The binder covers a mixed surface of the PEGA domain-containing protein from Pseudonocardiaceae: a helix bearing nonpolar and acidic side chains, together with neighboring strands and loops rich in aromatic and small polar residues.

Target sequence: MTEPTTTTNLEVEINYGQLYVYSVEPWADDPEGHNAVLRALDDAYDSGRFVGVSEGLIDFLSAVQWNFHAPMSVEVWEAEPPADEQNWDHVADVDLDVPDGSLKFEGSGGRPPIECTVPSGLYRVRLAGRGYNEARAGVEGMDSYRTQLWPRERPAQPETRKCWPGWLTGANRQ

Starting binder sequence: MTEEEFIKMMGEYRHYVHLYNVYKKYLKKHGFSSSDGEAFERFYKAWEKAYKKYGDEDFPKMLEEIEKELE

The two are predicted to dock like this:
């Protein structure tokens, strides 16, 4: 309940409502080349989490279609940070291994990833996004994101902590 | 083209992940099952139409057109 060990502020690219988060390149051993991305995308939608996982890959789905200079705050913690979902539109927890000490954020437009150095380790990661209501109202560039990492003691399933109400369909509003 | 062939095509080319994203969004928005053949056929027809108009050179507009047609 104190504060992170480090905080790093980056600019990341949101392309087609997607941001890839990984350490070791997850598609290097995939003979089809891109099936890891499709599997993560399936997981994001089918789970209703809008954060999907495949082996070594996180696909973070934003409600914002495009932002080429999106603020991202990366926080390294010694233990699970305090909950603060009330400040965010979208929050999910997933596991991610960072064996090479390089956390990467890649937009899906083909530009190189933005890299952030963190201690090598096995992590639980809390990803958060906000500014989604402003984007739906047509106000550009209000979205911002946060990634919190802390050492995990054991594997855990992906978990939704908050889902943006704007993703609810008419079926869910009954 | 079959749904399996269409999905395979979308996995062979990195930028086509965005077409798959539009498909999954459409299914989710309308509450359609991924096994709903009529939902797939409607999506595929929208894609064919948009692809003839915009092709790969104007891919964002192609995706936009599909989304407009499918609401």
């Amino acid at each position: 309940m104190t504060e992170p060990t480090t905080t790093t502020n980056l600019e990341v690219e949101i392309n087609y409502g997607q941001l890839y988060v990984y350490s070791v390149e997850p598609w290097a051993d995939d003979p089809e080349g891109h099936n890891a991305v499709l599997r993560a995308l399936d997981d994001a939608y089918d789970s209703g989490r809008f954060v999907g996982v495949s082996e070594g890959l996180i696909d973070f789905l934003s409600a914002v279609q495009w932002n080429f200079h999106a603020p991202m705050s990366v926080e390294v913690w010694e233990a699970e940070p305090p909950a603060d979902e009330q400040n965010w539109d979208h929050v999910a927890d997933v596991d991610l291994d960072v064996p090479d000490g390089s956390l990467k954020f890649e937009g899906s437009g083909g530009r190189p990833p933005i890299e952030c150095t963190v201690p090598s380790g096995l992590y639980r990661v809390r990803l958060a996004g906000r500014g989604y209501n402003e984007a739906r109202a047509g106000v550009e560039g209000m979205d911002s994101y946060r990634t919190q990492l802390w050492p995990r003691e054991r594997p855990a399933q992906p978990e939704t902590r908050k889902c943006w109400p704007g993703w609810l369909t008419g079926a869910n509003r009954q | 083209m079959t749904e399996e062939e269409f999905i395979k095509m979308m996995g062979e080319y990195r930028h086509y992940v965005h077409l798959y994203n539009v498909y999954k969004k459409y299914l989710k928005k309308h509450g359609f099952s991924s096994s709903d053949g009529e939902a797939f056929e409607r999506f595929y027809k929208a894609w064919e139409k948009a692809y003839k108009k915009y092709g790969d050179e104007d891919f964002p507009k192609m995706l936009e057109e599909i989304e407009k047609e499918l609401e």

The 71-residue minibinder meets this surface mainly through its second helix. Each round compares a variant with the best design so far, called the reference. All structures and binding effects are computed rather than measured, and may be mistaken.

## Round 1: position 20

Changing tyrosine 20 to arginine has a strongly detrimental predicted effect on binding. In the reference, this helix 2 tyrosine lies against target Leu38, Leu41 and Asp42 and hydrogen-bonds to Asp42. The variant cannot be placed reliably, but arginine probably covers the leucines less well than a ring does.

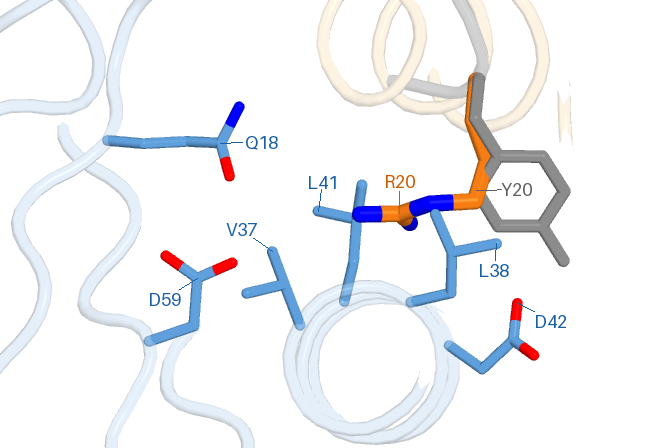
Tyrosine 20 (old side chain, gray) to arginine (new, orange), overlaid on the reference pose near target Leu38, Leu41 and Asp42 (blue). Throughout, dashed lines are the polar contacts of just the one model drawn; a bond that most other predictions lack is treated as absent in the text.

## Round 2: position 25

With lysine 25 changed to methionine, the binder forms a weaker predicted interaction than the reference. The lysine rests on target Tyr45. Methionine could in principle do likewise, and with no dependable model of the complex, the loss is unexplained.

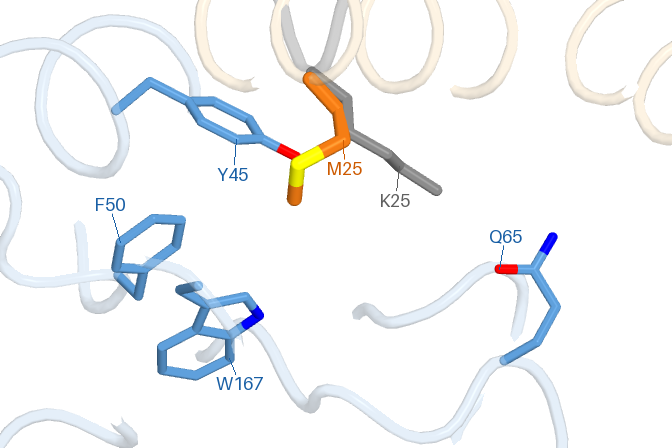
Lysine 25 to methionine, near target Tyr45 and Gln65.

## Round 3: position 14

The arginine 14 to alanine variant is predicted to be a weaker binder than the reference. The arginine lies against target Trp27 and His34 and forms a salt bridge with Glu106. The variant's placement is uncertain, but a short, uncharged alanine presumably supplies neither kind of contact.

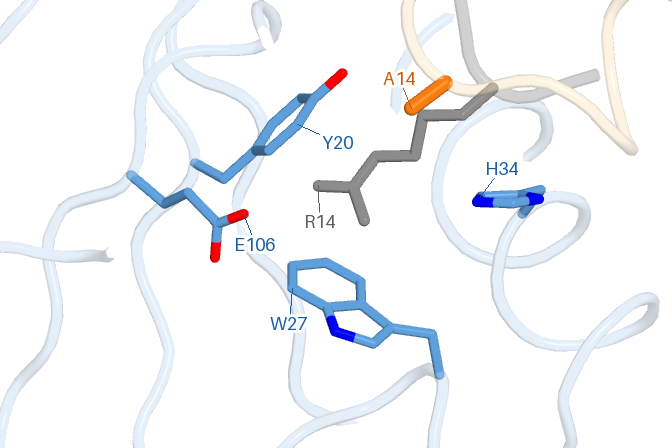
Arginine 14 to alanine, near target Trp27, His34 and Glu106.

## Round 4: position 28

Should lysine 28 be changed to phenylalanine, the target is expected to be held much more tightly. This helix 2 position gives up a hydrogen bond to the backbone of target Tyr45, but still touches that residue and now reaches Phe50. Clustering aromatic rings plausibly outweighs the lost bond. Elsewhere, binder Met10 meets target Leu38, and binder His18 loses its bond to the side chain of target Ser108. The variant becomes the reference.

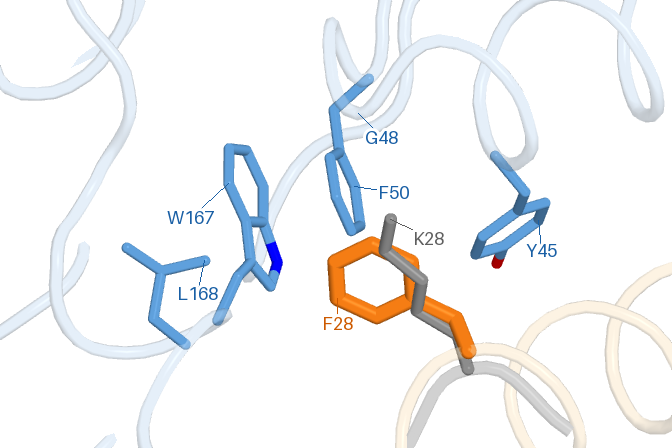
Lysine 28 to phenylalanine, near target Tyr45 and Phe50.

## Round 5: positions 7 and 25

With isoleucine 7 changed to leucine and lysine 25 to glutamine, the modelled complex is much looser than the reference. Either residue at position 7 only grazes target Leu38, and either at 25 rests on target Tyr45. These contacts do not explain the drop.

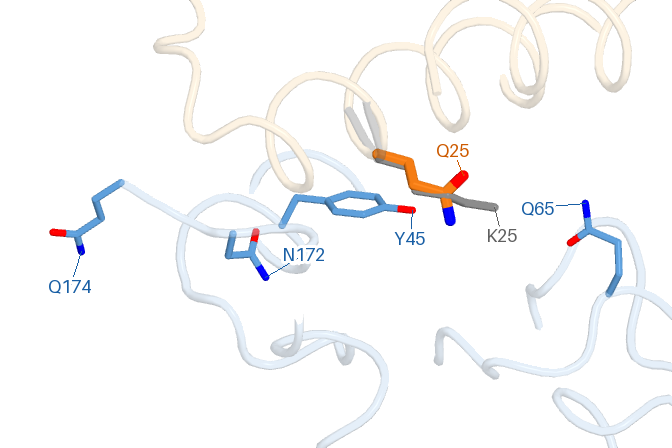
Lysine 25 to glutamine, near target Tyr45 and Gln65.

## Round 6: positions 10, 18 and 59

For methionine 10 to phenylalanine, histidine 18 to asparagine and phenylalanine 59 to tyrosine, the predicted call is little difference. Position 10 loses target Leu38, while binder Asn18 adds a hydrogen bond to target Ser108 and binder Tyr59 settles against target Tyr16. The binder also shifts, bringing its Glu3 against target Leu38 and Arg39 but near the like-charged Asp42. Gains and losses may cancel, and the reference stands.

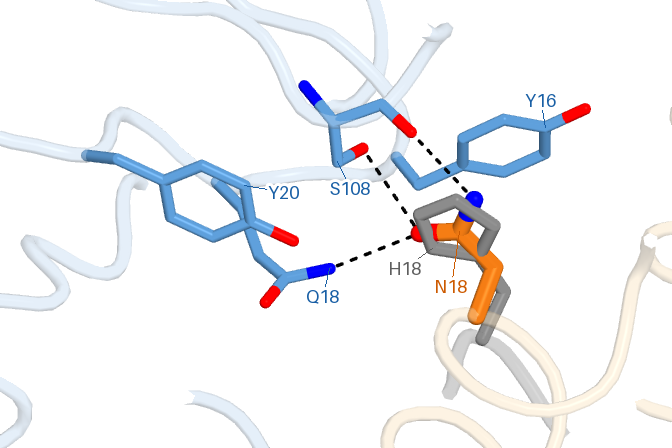
Histidine 18 to asparagine, near target Tyr16, Gln18 and Ser108.

## Round 7: positions 17 and 24

Changing valine 17 to methionine and lysine 24 to isoleucine is strongly detrimental to predicted binding. The valine fits against target Val37 and Leu38, and the lysine forms salt bridges with target Asp42 and Asp46. No reliable structure emerges, but crowding at 17, lost charge at 24, or both could be responsible.

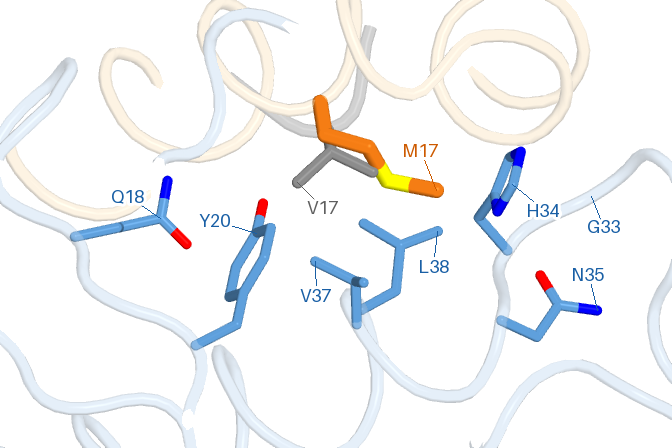
Valine 17 to methionine, near target Val37 and Leu38.

## Round 8: positions 18 and 71

Carrying histidine 18 to asparagine and glutamate 71 to asparagine, the binder forms a stronger predicted interaction than the reference. Binder Asn18 keeps the contacts with target Tyr16, Gln18 and the Ser108 backbone, and trades packing against Ser108 for a hydrogen bond to its side chain. Binder Asn21 also gains contact with target Gln18. Position 71 makes no lasting contact either way, so the compact amide at 18 is the likelier cause, though it is not tested alone. Both changes carry forward.

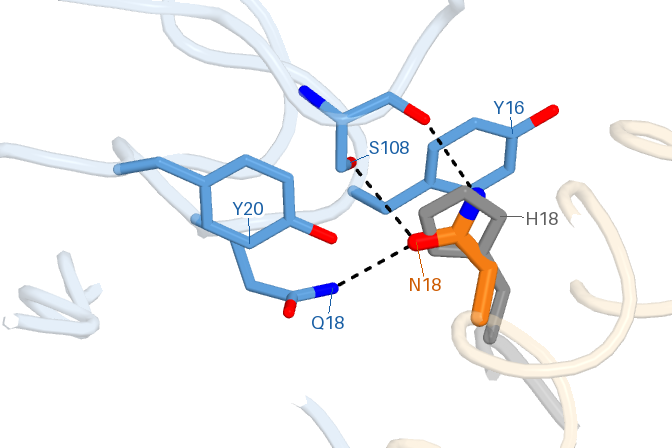
Histidine 18 to asparagine, near target Tyr16, Gln18 and Ser108.

## Round 9: positions 18 and 24

The variant with asparagine 18 to phenylalanine and lysine 24 to leucine is predicted to bind much more weakly. Binder Phe18 touches target Tyr16 and Ser108, and binder Leu24 touches target Leu41 and Tyr45. The hydrogen bonds at 18 and salt bridges at 24 disappear, and nonpolar contact apparently cannot replace them.

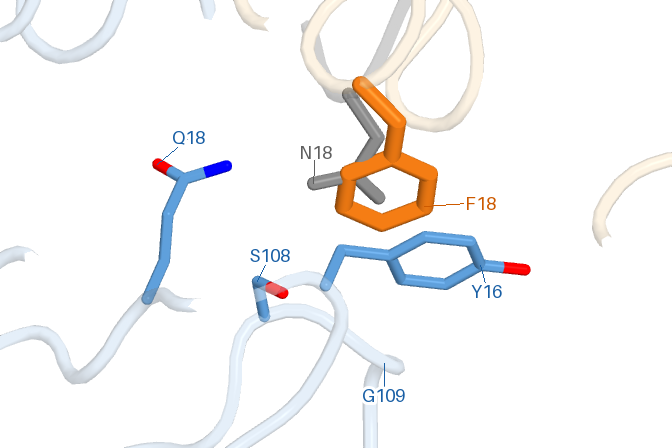
Asparagine 18 to phenylalanine, near target Tyr16, Gln18 and Ser108.

## Round 10: positions 28 and 67

Should phenylalanine 28 to arginine and glutamate 67 to aspartate be adopted, the predicted hold on the target weakens greatly. Binder Arg28 retains target Tyr45 and Phe50, exchanges Leu168 for Thr169, and hydrogen-bonds to the Trp167 backbone. A charge may suit this largely nonpolar patch poorly, although position 67 also loses a glancing contact with target Gln65.

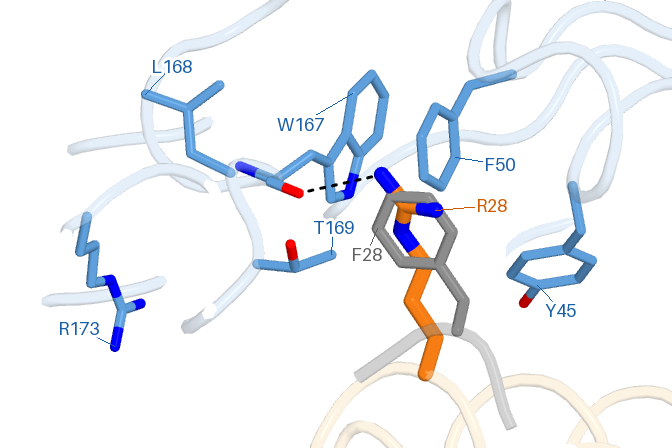
Phenylalanine 28 to arginine, near target Tyr45, Phe50 and Trp167.

## Round 11: positions 24 and 28

With lysine 24 changed to arginine and phenylalanine 28 to arginine, the modelled complex is looser than the reference. Binder Arg24 preserves the salt bridges, while Arg28 again loses target Leu168. Removal of the ring is the more plausible cause, but the changes are not separated.

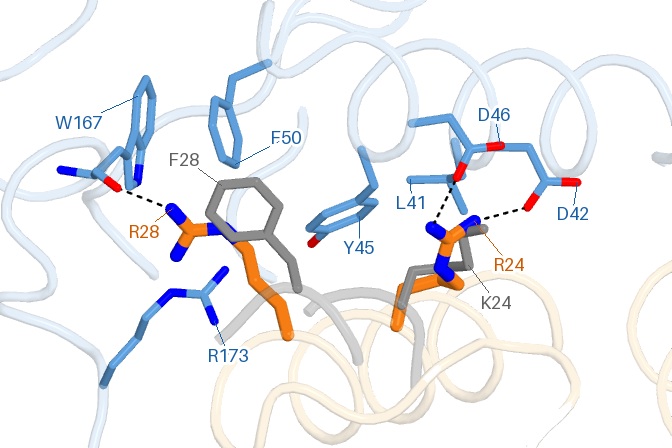
Lysine 24 and phenylalanine 28 to arginine, near target Asp42, Tyr45, Asp46 and Phe50.

## Round 12: positions 18 and 21

For asparagine 18 to tyrosine and asparagine 21 to threonine, the predicted call is much worse. Binder Tyr18 still hydrogen-bonds to target Ser108, but no longer to Gln18. Binder Thr21 bonds to target Gln18 instead, while losing the asparagine's bonds to Tyr45 and the Tyr16 backbone. The rearranged polar network probably fits less well.

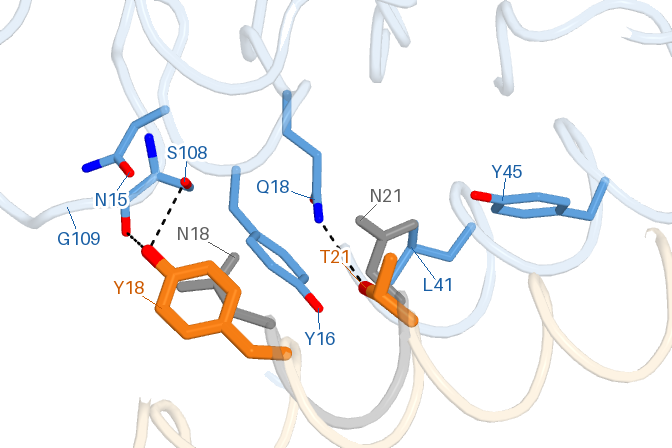
Asparagine 18 to tyrosine and asparagine 21 to threonine, near target Tyr16, Gln18, Tyr45 and Ser108.

## Round 13: positions 12, 15 and 29

Changing glutamate 12 to phenylalanine, histidine 15 to leucine and lysine 29 to glutamine has a favorable predicted effect. None of the old residues contacts the target consistently. Binder Phe12, in helix 1, now lies against target Glu32, and its backbone hydrogen-bonds to target His34. Binder Leu15 brushes target Ser108 and Gly109, and binder Gln29 brushes target Ala171 and Asn172. Replacing an acid beside an acidic loop may help, though no change is isolated. All three enter the reference.

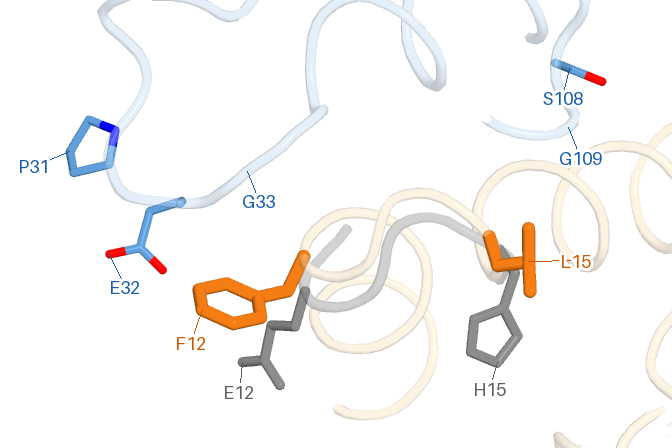
Glutamate 12 to phenylalanine and histidine 15 to leucine, near target Glu32, Ser108 and Gly109.

## Round 14: position 18

Carrying asparagine 18 to phenylalanine alone, the binder forms a much weaker predicted interaction. The ring touches target Tyr16 and Ser108 but cannot hydrogen-bond to Gln18 or Ser108. Binder Gly11 also loses its backbone bond to target His34. The site appears to reward polar pairing over bulk.

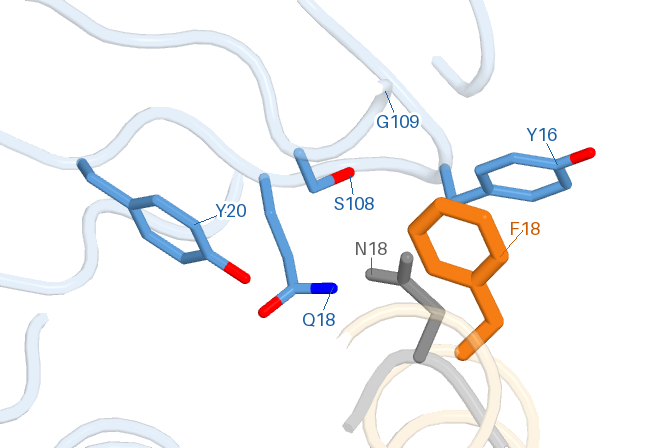
Asparagine 18 to phenylalanine, near target Tyr16, Gln18 and Ser108.

## Round 15: positions 21, 29 and 59

The variant with asparagine 21 to threonine, glutamine 29 to lysine and phenylalanine 59 to tyrosine is predicted to be a much weaker binder. Binder Thr21 bonds only to target Gln18, giving up Tyr16, Leu41 and Tyr45. Position 59 loses target Tyr16, and 29 stays peripheral. New hydrogen bonds to target Gln65 evidently do not compensate. The parallel with round 12 casts suspicion on threonine, without proof.

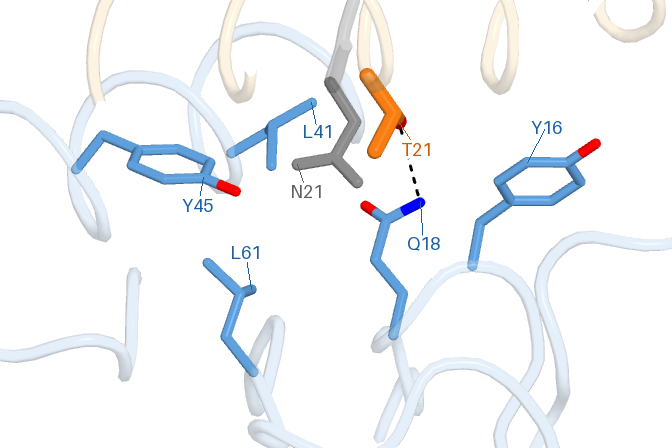
Asparagine 21 to threonine, near target Tyr16, Gln18, Leu41 and Tyr45.

## Round 16: position 24

Should lysine 24 alone be changed to isoleucine, the target is expected to be held much more weakly. Isoleucine keeps contact with target Tyr45 but forfeits the salt bridges to Asp42 and Asp46. This suggests that the acidic pair needs a positive partner, consistent with rounds 7 and 9.

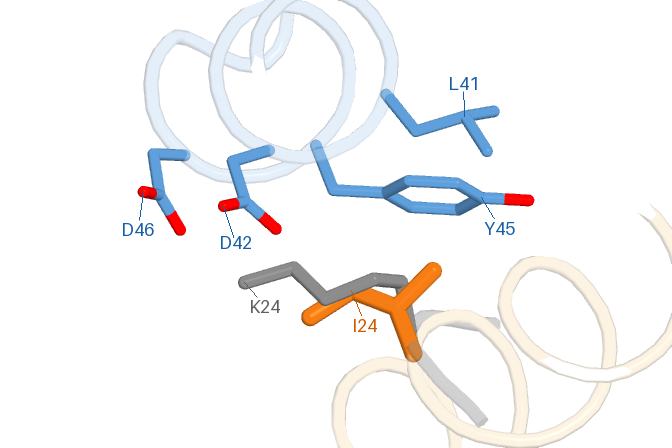
Lysine 24 to isoleucine, near target Asp42, Tyr45 and Asp46.

## What the predictions favor

The best design is the round 13 variant, predicted to bind far better than the start. It carries Phe12, Leu15, Asn18, Phe28, Gln29 and Asn71.

Final binder sequence: MTEEEFIKMMGFYRLYVNLYNVYKKYLFQHGFSSSDGEAFERFYKAWEKAYKKYGDEDFPKMLEEIEKELN

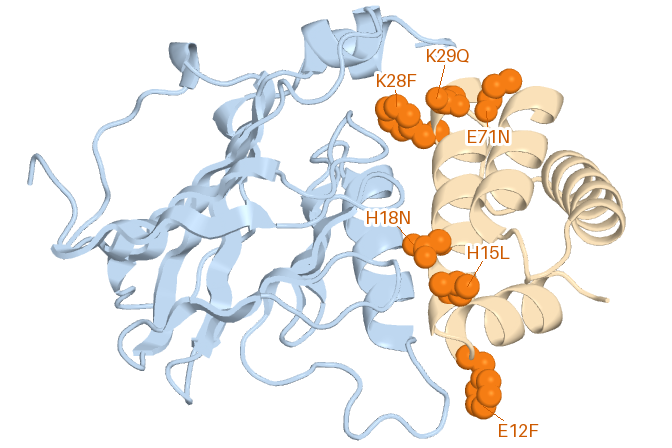
The final complex, with the target pale blue, the binder pale orange and side chains that differ from the start as orange spheres.

The predictions favor an interface carried by binder helix 2. Aromatic rings suit position 20, over target Leu38 and Leu41, and position 28, against target Tyr45 and Phe50, while a compact valine at 17 covers target Val37 and Leu38. Positive charges suit position 14, opposite target Glu106, and position 24, opposite target Asp42 and Asp46. Asparagines at 18 and 21 supply hydrogen bonds to target Tyr16, Gln18, Tyr45 and Ser108. On the flanks, binder Gly11 and Phe12 engage the target's His34 loop, and Phe59, Pro60 and Leu63 of binder helix 4 cover target Tyr16 and Trp66.

The models disfavor removing the charge at 14 or 24, arginine at 20, phenylalanine at 18 and, for unclear reasons, replacing binder Lys25. Arginine at 28, threonine at 21, tyrosine at 18 and methionine at 17 also look unfavorable, although each appears only alongside other changes.